# Binder edits against an HPt domain from a Marinilabiliales bacterium

The starting design is an 81-residue helical minibinder that lays its third helix against the target, an HPt domain-containing protein from a Marinilabiliales bacterium. All structures and binding effects described here come from computation, not from experiment.

Target: MDRQTKIVDLTYLKSMSEGNDELIKEMIDIFKKQIPEFLTEMNSFYEQGKFESLGALAHKAKSSVYIMGMSDLAAKLKDFELLAKKGEKQETYPNYIKEFEKSCAAAIDELDQLFS

Starting design: MLEELEKEVESLLKLFEEEEAKEKSEIRKKIIKLLKEIKKNKENAEEKARKALLYAIMAGVDKAEYFKLMKLVKVAKILSQ

Modelled complex:
Amino acid sequence: MDRQTKIVDLTYLKSMSEGNDELIKEMIDIFKKQIPEFLTEMNSFYEQGKFESLGALAHKAKSSVYIMGMSDLAAKLKDFELLAKKGEKQETYPNYIKEFEKSCAAAIDELDQLFS
Amino acid sequence: MLEELEKEVESLLKLFEEEEAKEKSEIRKKIIKLLKEIKKNKENAEEKARKALLYAIMAGVDKAEYFKLMKLVKVAKILSQ
């Protein structure tokens, strides 16, 4: 019985790749490599006060998690993008980054179990 | 449809090569490579266009680039019949 909330949904990726397993695995590998880079850059832009750049990065992160079917996280990243581009509610940015990190770590664990 | 495919590929190449010159990107280089392959050989153009679109989404391209790639996929699909 699966009692855990599924984090990823590969329906879109499978449809766009027409079931090409090699392409699906490549896109997943790209996603896994992107996450630590996103986190490093998000923290750097936040520390430097480069909020416009932080918003642009949240936009890129949103696109990547969207391909993995992470709709809830994508919606949160959309909110984060819009706030950061305006420089508004800056005290909330660390929590957005933390939620991104936690959700992506869970997603990677799930993907590893599916494609180990 | 072949003429339209070639026109869209050239337009996309111009856009992505200009962006690569401004900011290096490994994933944008993959997109450029696929577009050049379609330009050179139309075999499997739809598959290559779909792959380029997936890379572009992962790269976070703007709406203009996204829609042009969507159009490329549609044109390539019609051509492959």
């Amino acid at each position: 019985m699966d009692r855990q909330t599924k984090i990823v949904d590969l329906t879109y990726l499978k449809s766009m790749s027409e079931g090409n397993d090699e392409l699906i695995k490549e896109m997943i590998d790209i996603f896994k490599k992107q996450i630590p880079e996103f986190l490093t850059e998000m923290n750097s832009f936040y520390e430097q006060g480069k909020f416009e750049s932080l918003g642009a990065l949240a936009h890129k992160a949103k696109s990547s998690v969207y391909i993995m079917g992470m709709s809830d996280l994508a919606a949160k990243l959309k909110d984060f993008e819009l706030l950061a581009k305006k420089g508004e509610k800056q005290e909330t940015y660390p929590n957005y980054i933390k939620e991104f990190e936690k959700s992506c770590a869970a997603a990677i664990d799930e993907l590893d179990q599916l494609f180990s | 449809m072949l003429e339209e495919l070639e026109k869209e590929v050239e337009s996309l190449l111009k856009l992505f090569e200009e962006e690569e010159a401004k900011e290096k990107s490994e994933i944008r280089k993959k997109i450029i490579k696929l577009l050049k392959e379609i330009k050179k050989n139309k075999e499997n153009a739809e598959e290559k266009a779909r792959k380029a679109l997936l890379y572009a989404i992962m790269a976070g391209v703007d709406k203009a680039e996204y829609f042009k790639l969507m159009k490329l996929v549609k044109v390539a699909k019609i051509l492959s019949q």

Binder Leu53, Leu54, Tyr55, Ile57 and Met58 cover a largely nonpolar, helical surface that includes target Met16, Met27, Ile30, Phe31 and Ile67. At its edges, binder Arg50 forms a salt bridge with Glu18 in a target loop, and binder Lys30 forms one with target Glu26. Each mutant is made from and compared with the best design so far, called the reference.

## 1. I27E

Binder Ile27, in helix 2, packs against target Ile30. Replacing it with glutamate is predicted to impair binding. Glu27 only grazes target Ile30 and Gln34, and a carboxylate is probably a poor partner for the nonpolar isoleucine. The starting design remains the reference.

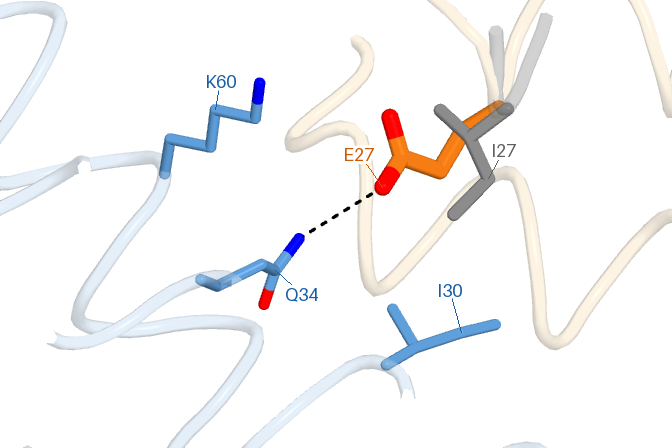
I27E near target Ile30, Gln34 and Lys60, with the old side chain in gray, the new one in orange and target residues in blue. Each close-up shows one of several predicted models, with close polar atoms joined by dashes; the text counts only contacts that most of the models share.

## 2. I57Q

Binder Ile57, in helix 3, rests on target Tyr12, Ser63 and Ile67. Glutamine here is predicted to improve binding, and the mutant becomes the reference. Gln57 still packs on Tyr12 and Ile67 and adds a hydrogen bond to Tyr12. Its methylene groups likely preserve nonpolar contact while its amide supplies a polar partner that isoleucine cannot.

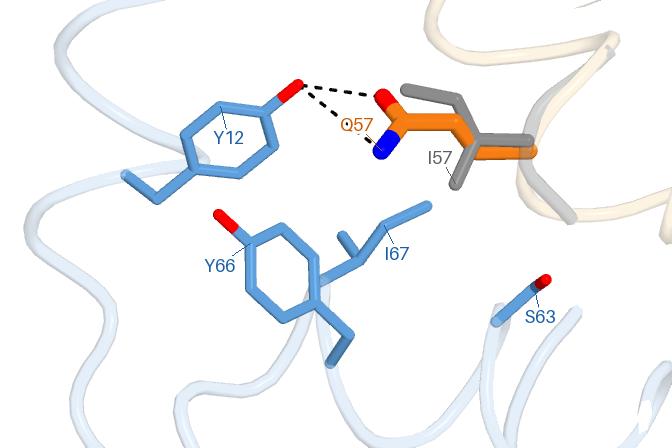
I57Q with target Tyr12, Ser63, Tyr66 and Ile67.

## 3. R50T, L53K, L54F and Y55F

Four helix 3 residues change together. Binder Arg50 lies against target Met16 and Glu18, Leu53 against Met16, and Leu54 against Leu13, Met16, Leu23 and Met27. Binder Tyr55 hydrogen-bonds to target Glu26 and packs on Glu26, Met27 and Ile30.

The combination is predicted to impair binding severely and is dropped. Thr50 and Lys53 hardly reach target Met16, Phe54 trades Leu13 for Ser17, and Phe55 keeps its packing but lacks the hydroxyl for Glu26. These losses apparently outweigh small packing gains elsewhere, though their shares cannot be separated.

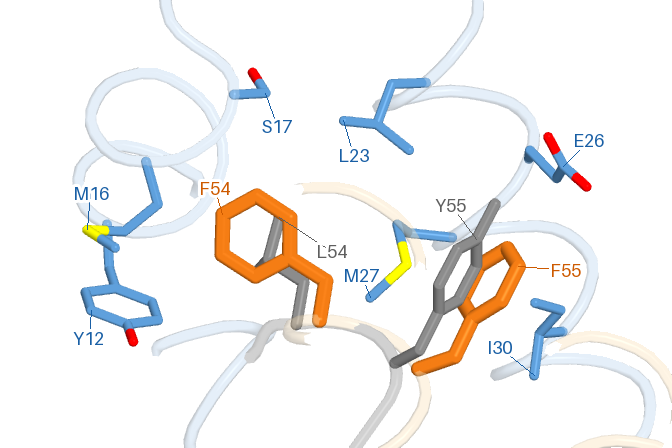
L54F and Y55F with target Met16, Ser17, Leu23, Glu26, Met27 and Ile30.

## 4. A59G

Binder Ala59, in helix 3, just brushes target Lys60. Removing its methyl group is predicted to leave binding about the same. Gly59 has only faint contact with target Gln34 and Lys60, so little seems to be at stake in this background. The reference keeps alanine.

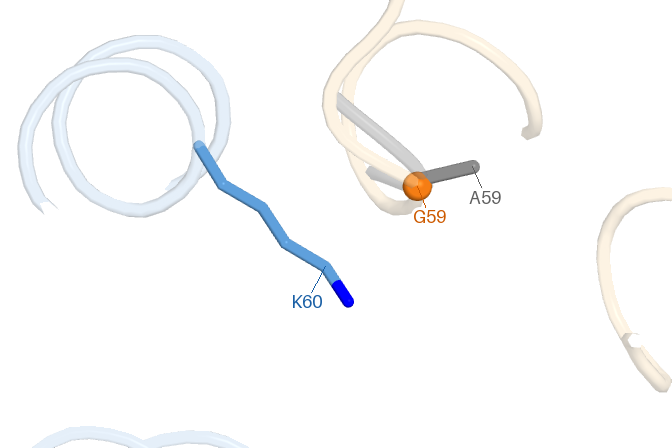
A59G beside target Lys60.

## 5. E19K, Q57I, A59G and Y66M

Binder Gln57 hydrogen-bonds to target Tyr12, and Ala59 grazes target Lys60. Binder Glu19 (helix 1) and Tyr66 (helix 4) have no steady target contact.

A large impairment of binding is predicted, so the reference stands. Ile57 packs on target Ser63 and Ile67 but loses Tyr12, while the other three positions show no change in contacts. The reversal of mutant 2 probably contributes, although the other edits could also affect the binder's own fold.

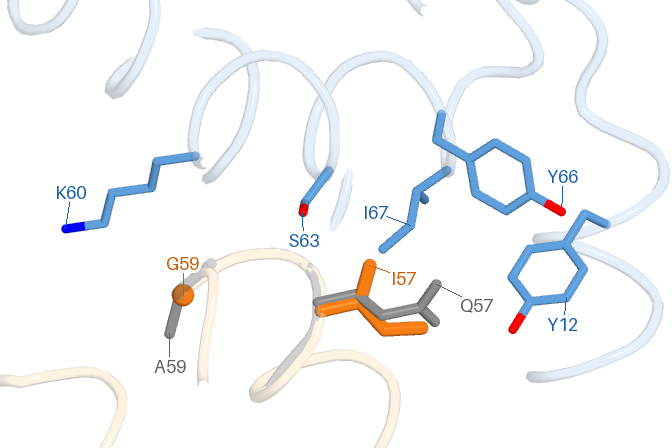
Q57I and A59G with target Tyr12, Lys60, Ser63 and Ile67.

## 6. M58F and Y66F

Binder Met58, in helix 3, packs on target Ile30, Phe31, Ser64 and Ile67 and makes a backbone hydrogen bond with Gln34. Binder Tyr66 makes no lasting contact with the target.

Together the edits are predicted to improve binding, and both are carried forward. Phe58 keeps methionine's contacts and extends its packing to target Met27, Gln34 and Met68, while binder Gln57 gains a backbone hydrogen bond with target Ser63. Phe66 remains off the interface. A broad, rigid ring plausibly fills this nonpolar pocket better than a flexible chain, but neither edit is tested alone.

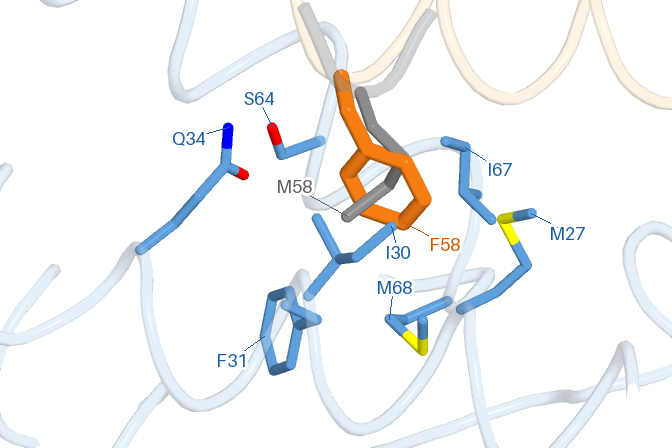
M58F among target Met27, Ile30, Phe31, Gln34, Ser64, Ile67 and Met68.

## 7. I27L and A59G

In this reference, binder Ile27 only skims target Ile30, as Ala59 does target Lys60. Predicted binding is essentially unchanged by the pair, and neither edit is kept. Leu27 lightly touches target Gln34, and Gly59 stays near Lys60. One set of marginal contacts appears to replace another.

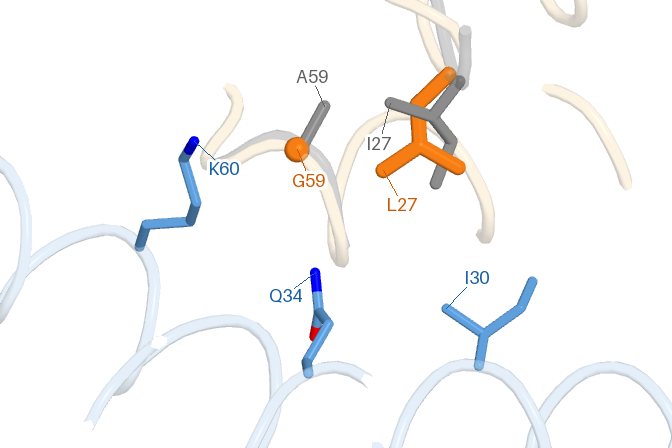
I27L and A59G with target Ile30, Gln34 and Lys60.

## 8. I27L, Q57T, A59G and L79A

The previous pair is joined by edits at binder Gln57, which engages target Tyr12, Ser63 and Ile67, and at Leu79 in helix 4, which has no steady target contact.

This mutant is predicted to impair binding greatly and is discarded. Thr57 retains only target Ile67, losing both hydrogen bonds. Binder Phe58 loses target Met68, although Leu27 now packs on target Ile30 and Leu54 on Leu23. Since the pair alone is neutral, suspicion falls on Q57T or L79A: threonine may be too short to reach Tyr12, and alanine could loosen the binder's fold.

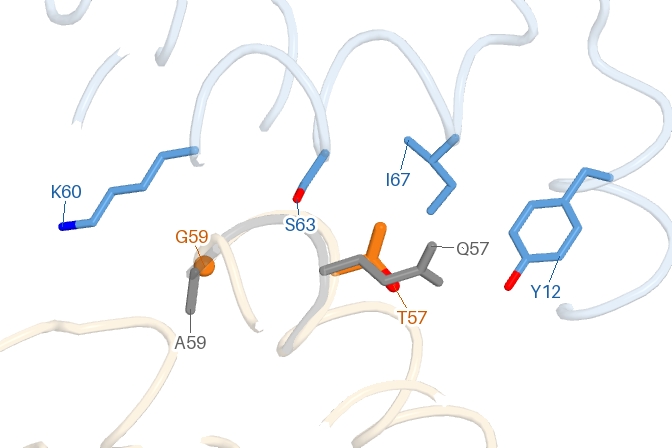
Q57T and A59G with target Tyr12, Lys60, Ser63 and Ile67.

## 9. A59G

The edit to binder Ala59, which grazes target Lys60, is now made alone beside Phe58. Here it is predicted to impair binding, and alanine stays. Gly59 still brushes Lys60, but binder Phe58 no longer packs on target Met68. Glycine might make the helix less firm, yet the contacts do not clearly explain why mutants 4 and 7 tolerate it.

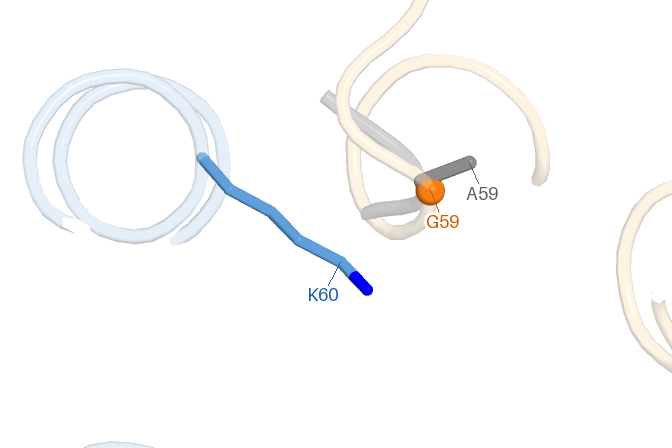
A59G next to target Lys60.

## 10. E46N

Binder Glu46, in helix 3, sits close to the like charge of target Glu18. Asparagine produces no appreciable change in predicted binding and is not adopted. Asn46 removes the charge but scarcely touches Glu18, suggesting that relief of this repulsion is worth little by itself.

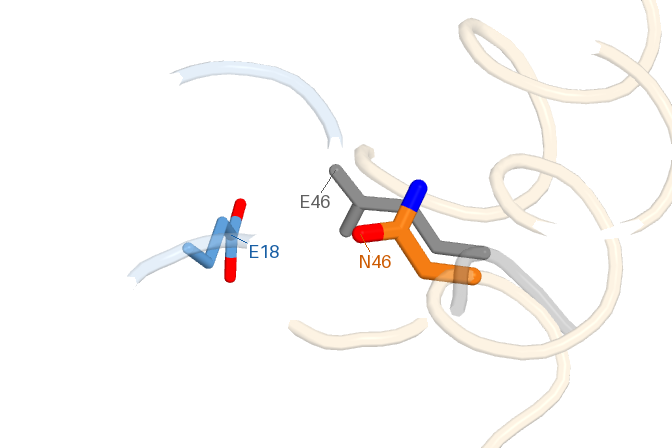
E46N near target Glu18.

## 11. E46L and F58M

Binder Glu46 neighbors target Glu18, while Phe58 occupies the pocket around target Met27, Phe31 and Ile67. The two edits are predicted to impair binding sharply, leaving the reference in place.

Leu46 makes little contact with Glu18. Met58 gains a backbone hydrogen bond with target Ser64 but gives up packing on Met27, Gln34 and Met68. Binder Lys51 also loses a salt bridge with target Glu26, and Gln57 its bond with Ser63. The result fits a preference for phenylalanine at 58, though E46L may share the cost.

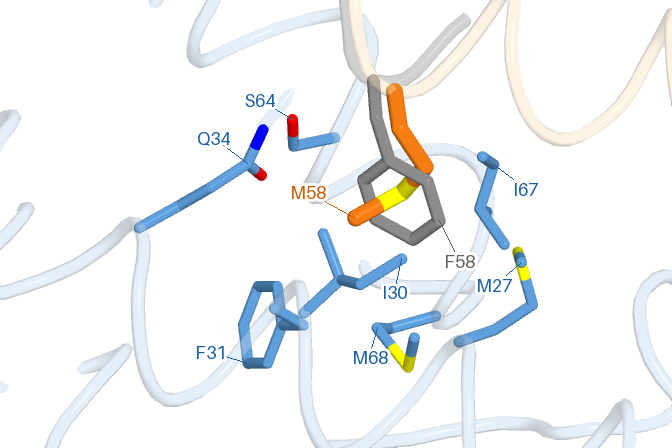
F58M among target Met27, Ile30, Phe31, Gln34, Ser64, Ile67 and Met68.

## 12. R50Q and F58L

Binder Arg50 packs on target Met16 and Glu18 and forms a salt bridge with the latter, and Phe58 sits in its pocket. The prediction is for strongly impaired binding, and both edits are rejected.

The neutral Gln50 holds only Met16. Leu58 adds a backbone hydrogen bond with target Ser64 but no longer packs on Phe31, Gln34 or Met68. Both the lost charge pair and the less completely filled pocket are plausible causes.

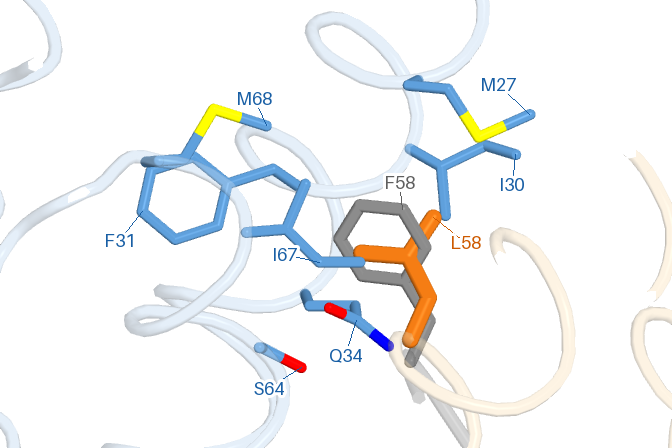
F58L among target Met27, Ile30, Phe31, Gln34, Ser64, Ile67 and Met68.

## 13. R50P, L54F, F58Y and V61I

Binder Arg50 pairs with target Glu18, Leu54 covers Leu13, Met16 and Met27, and Phe58 fills the pocket at Phe31. Val61, in a binder loop, grazes target His59.

These edits are predicted to impair binding heavily and are not kept. The mutant has no reliable placement on the target, so new contacts cannot be read. Proline may disrupt helix 3, and tyrosine may force a hydroxyl into nonpolar surroundings, but both ideas are conjecture.

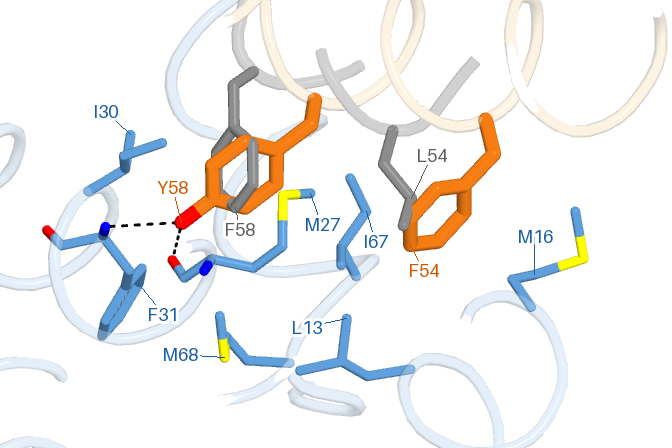
F58Y and L54F with target Leu13, Met16, Met27, Ile30, Phe31 and Ile67.

## 14. L53W, Y55W, Q57D and F58L

Binder Leu53 rests on target Met16, Tyr55 and Gln57 hydrogen-bond to target Glu26 and Tyr12 respectively, and Phe58 packs around Phe31.

Predicted binding is far poorer, and the reference is retained. The modelled arrangement is too uncertain to assign contacts. Two bulky tryptophans, a short charged aspartate and a smaller side chain at 58 may together spoil the fit of helix 3.

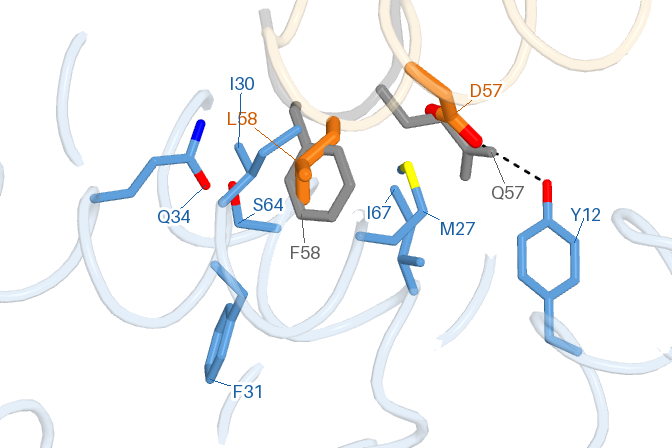
F58L and Q57D with target Tyr12, Met27, Ile30, Phe31 and Ile67.

## 15. E47D, R50S, K51L and A59T

Binder Arg50 and Lys51 form salt bridges with target Glu18 and Glu26, and Lys51 also packs on Leu23. Binder Glu47 and Ala59 lightly touch target Asn20 and Lys60.

The set is predicted to impair binding drastically and is abandoned. No trustworthy bound structure emerges. Removing two positive charges that face target glutamates is a reasonable, but unconfirmed, explanation.

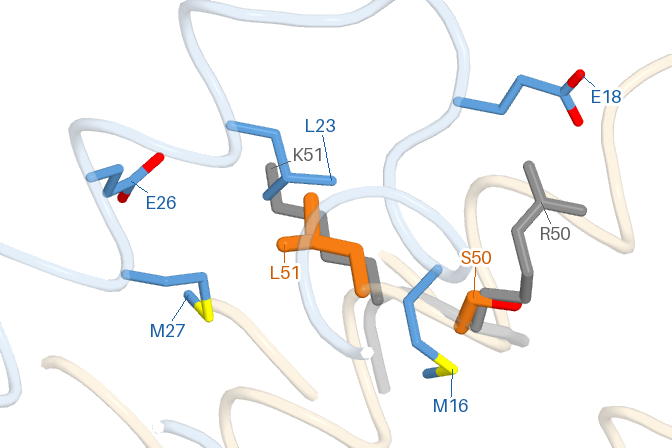
K51L and R50S with target Met16, Glu18, Leu23, Glu26 and Met27.

## 16. S11E, I27L, L34A and E46N

Binder Ile27 skims target Ile30, and Glu46 lies near target Glu18. Binder Ser11 (helix 1) and Leu34 (helix 2) have no steady target contact.

The four edits are predicted to improve binding, and all enter the reference. Leu27 packs on target Ile30, and Asn46 now hydrogen-bonds to Glu18. Binder Lys77 gains a salt bridge with Glu18, and Arg50 a hydrogen bond to the backbone of target Ser15. Binder Phe58 loses target Met68, so that contact seems dispensable.

The richer polar network around Glu18 may explain the gain. However, I27L and E46N each appear in a neutral mutant, so the benefit may depend on their combination or on Glu11 and Ala34, which remain off the interface.

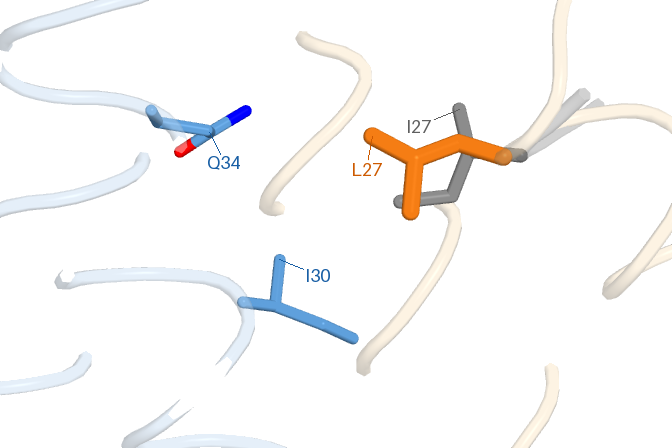
I27L with target Ile30 and Gln34.

## 17. E47N

Binder Glu47, in helix 3, barely reaches target Asn20. With asparagine, binding is predicted to stay much as it is. Asn47 has no steady target contact, consistent with a peripheral position, and the reference keeps glutamate.

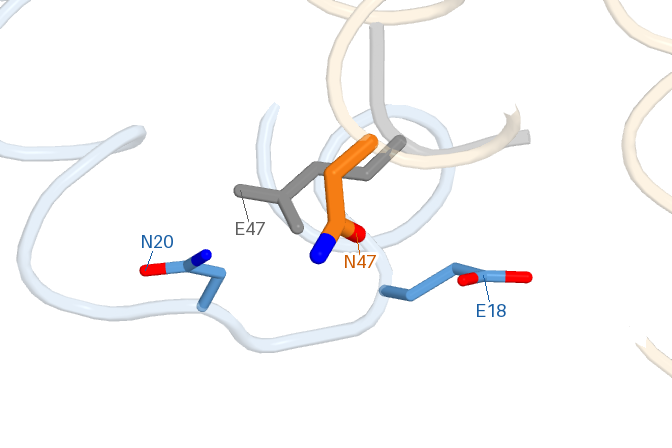
E47N near target Glu18 and Asn20.

## The final design and what the target favors

Mutant 16 is the best design overall, carrying S11E, I27L, L34A, E46N, I57Q, M58F and Y66F. It is predicted to bind far better than the starting design, with a confidently modelled interface.

Final design: MLEELEKEVEELLKLFEEEEAKEKSELRKKIIKALKEIKKNKENANEKARKALLYAQFAGVDKAEFFKLMKLVKVAKILSQ

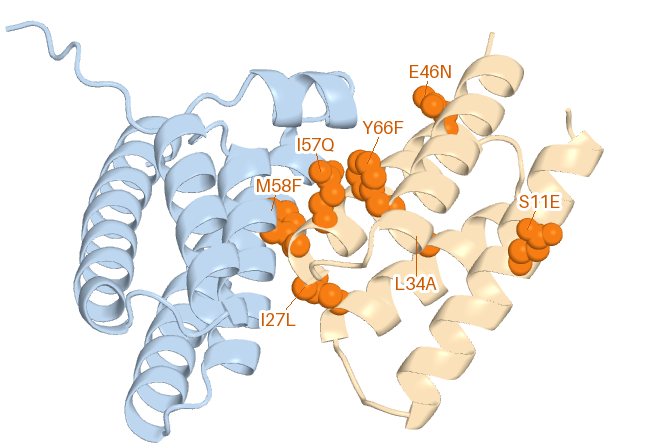
The final complex, with the target in pale blue, the binder in pale orange and side chains that differ from the start as orange spheres.

The predictions favor a nonpolar center on binder helix 3. Phenylalanine at 58 suits the pocket formed by target Met27, Ile30, Phe31 and Ile67, while the leucines at 53 and 54 cover target Met16 and its neighbors. Binder position 27 favors a nonpolar side chain over glutamate beside target Ile30.

Around that center, the favored side chains combine packing with polar contacts: binder Gln57 with target Tyr12, Tyr55 with Glu26, and Arg50 with Glu18 and the nearby backbone. Binder Asn46 and Lys77 add to the network at Glu18, and Lys51 rests on target Leu23.

The predictions discourage isoleucine or shorter side chains at binder position 57, methionine or leucine at 58, larger rings at 53 to 55, and loss of the positive charges at 50 and 51, though most of this evidence comes from combined edits. Glycine at 59 is best avoided, since it shows no predicted gain and can impair predicted binding.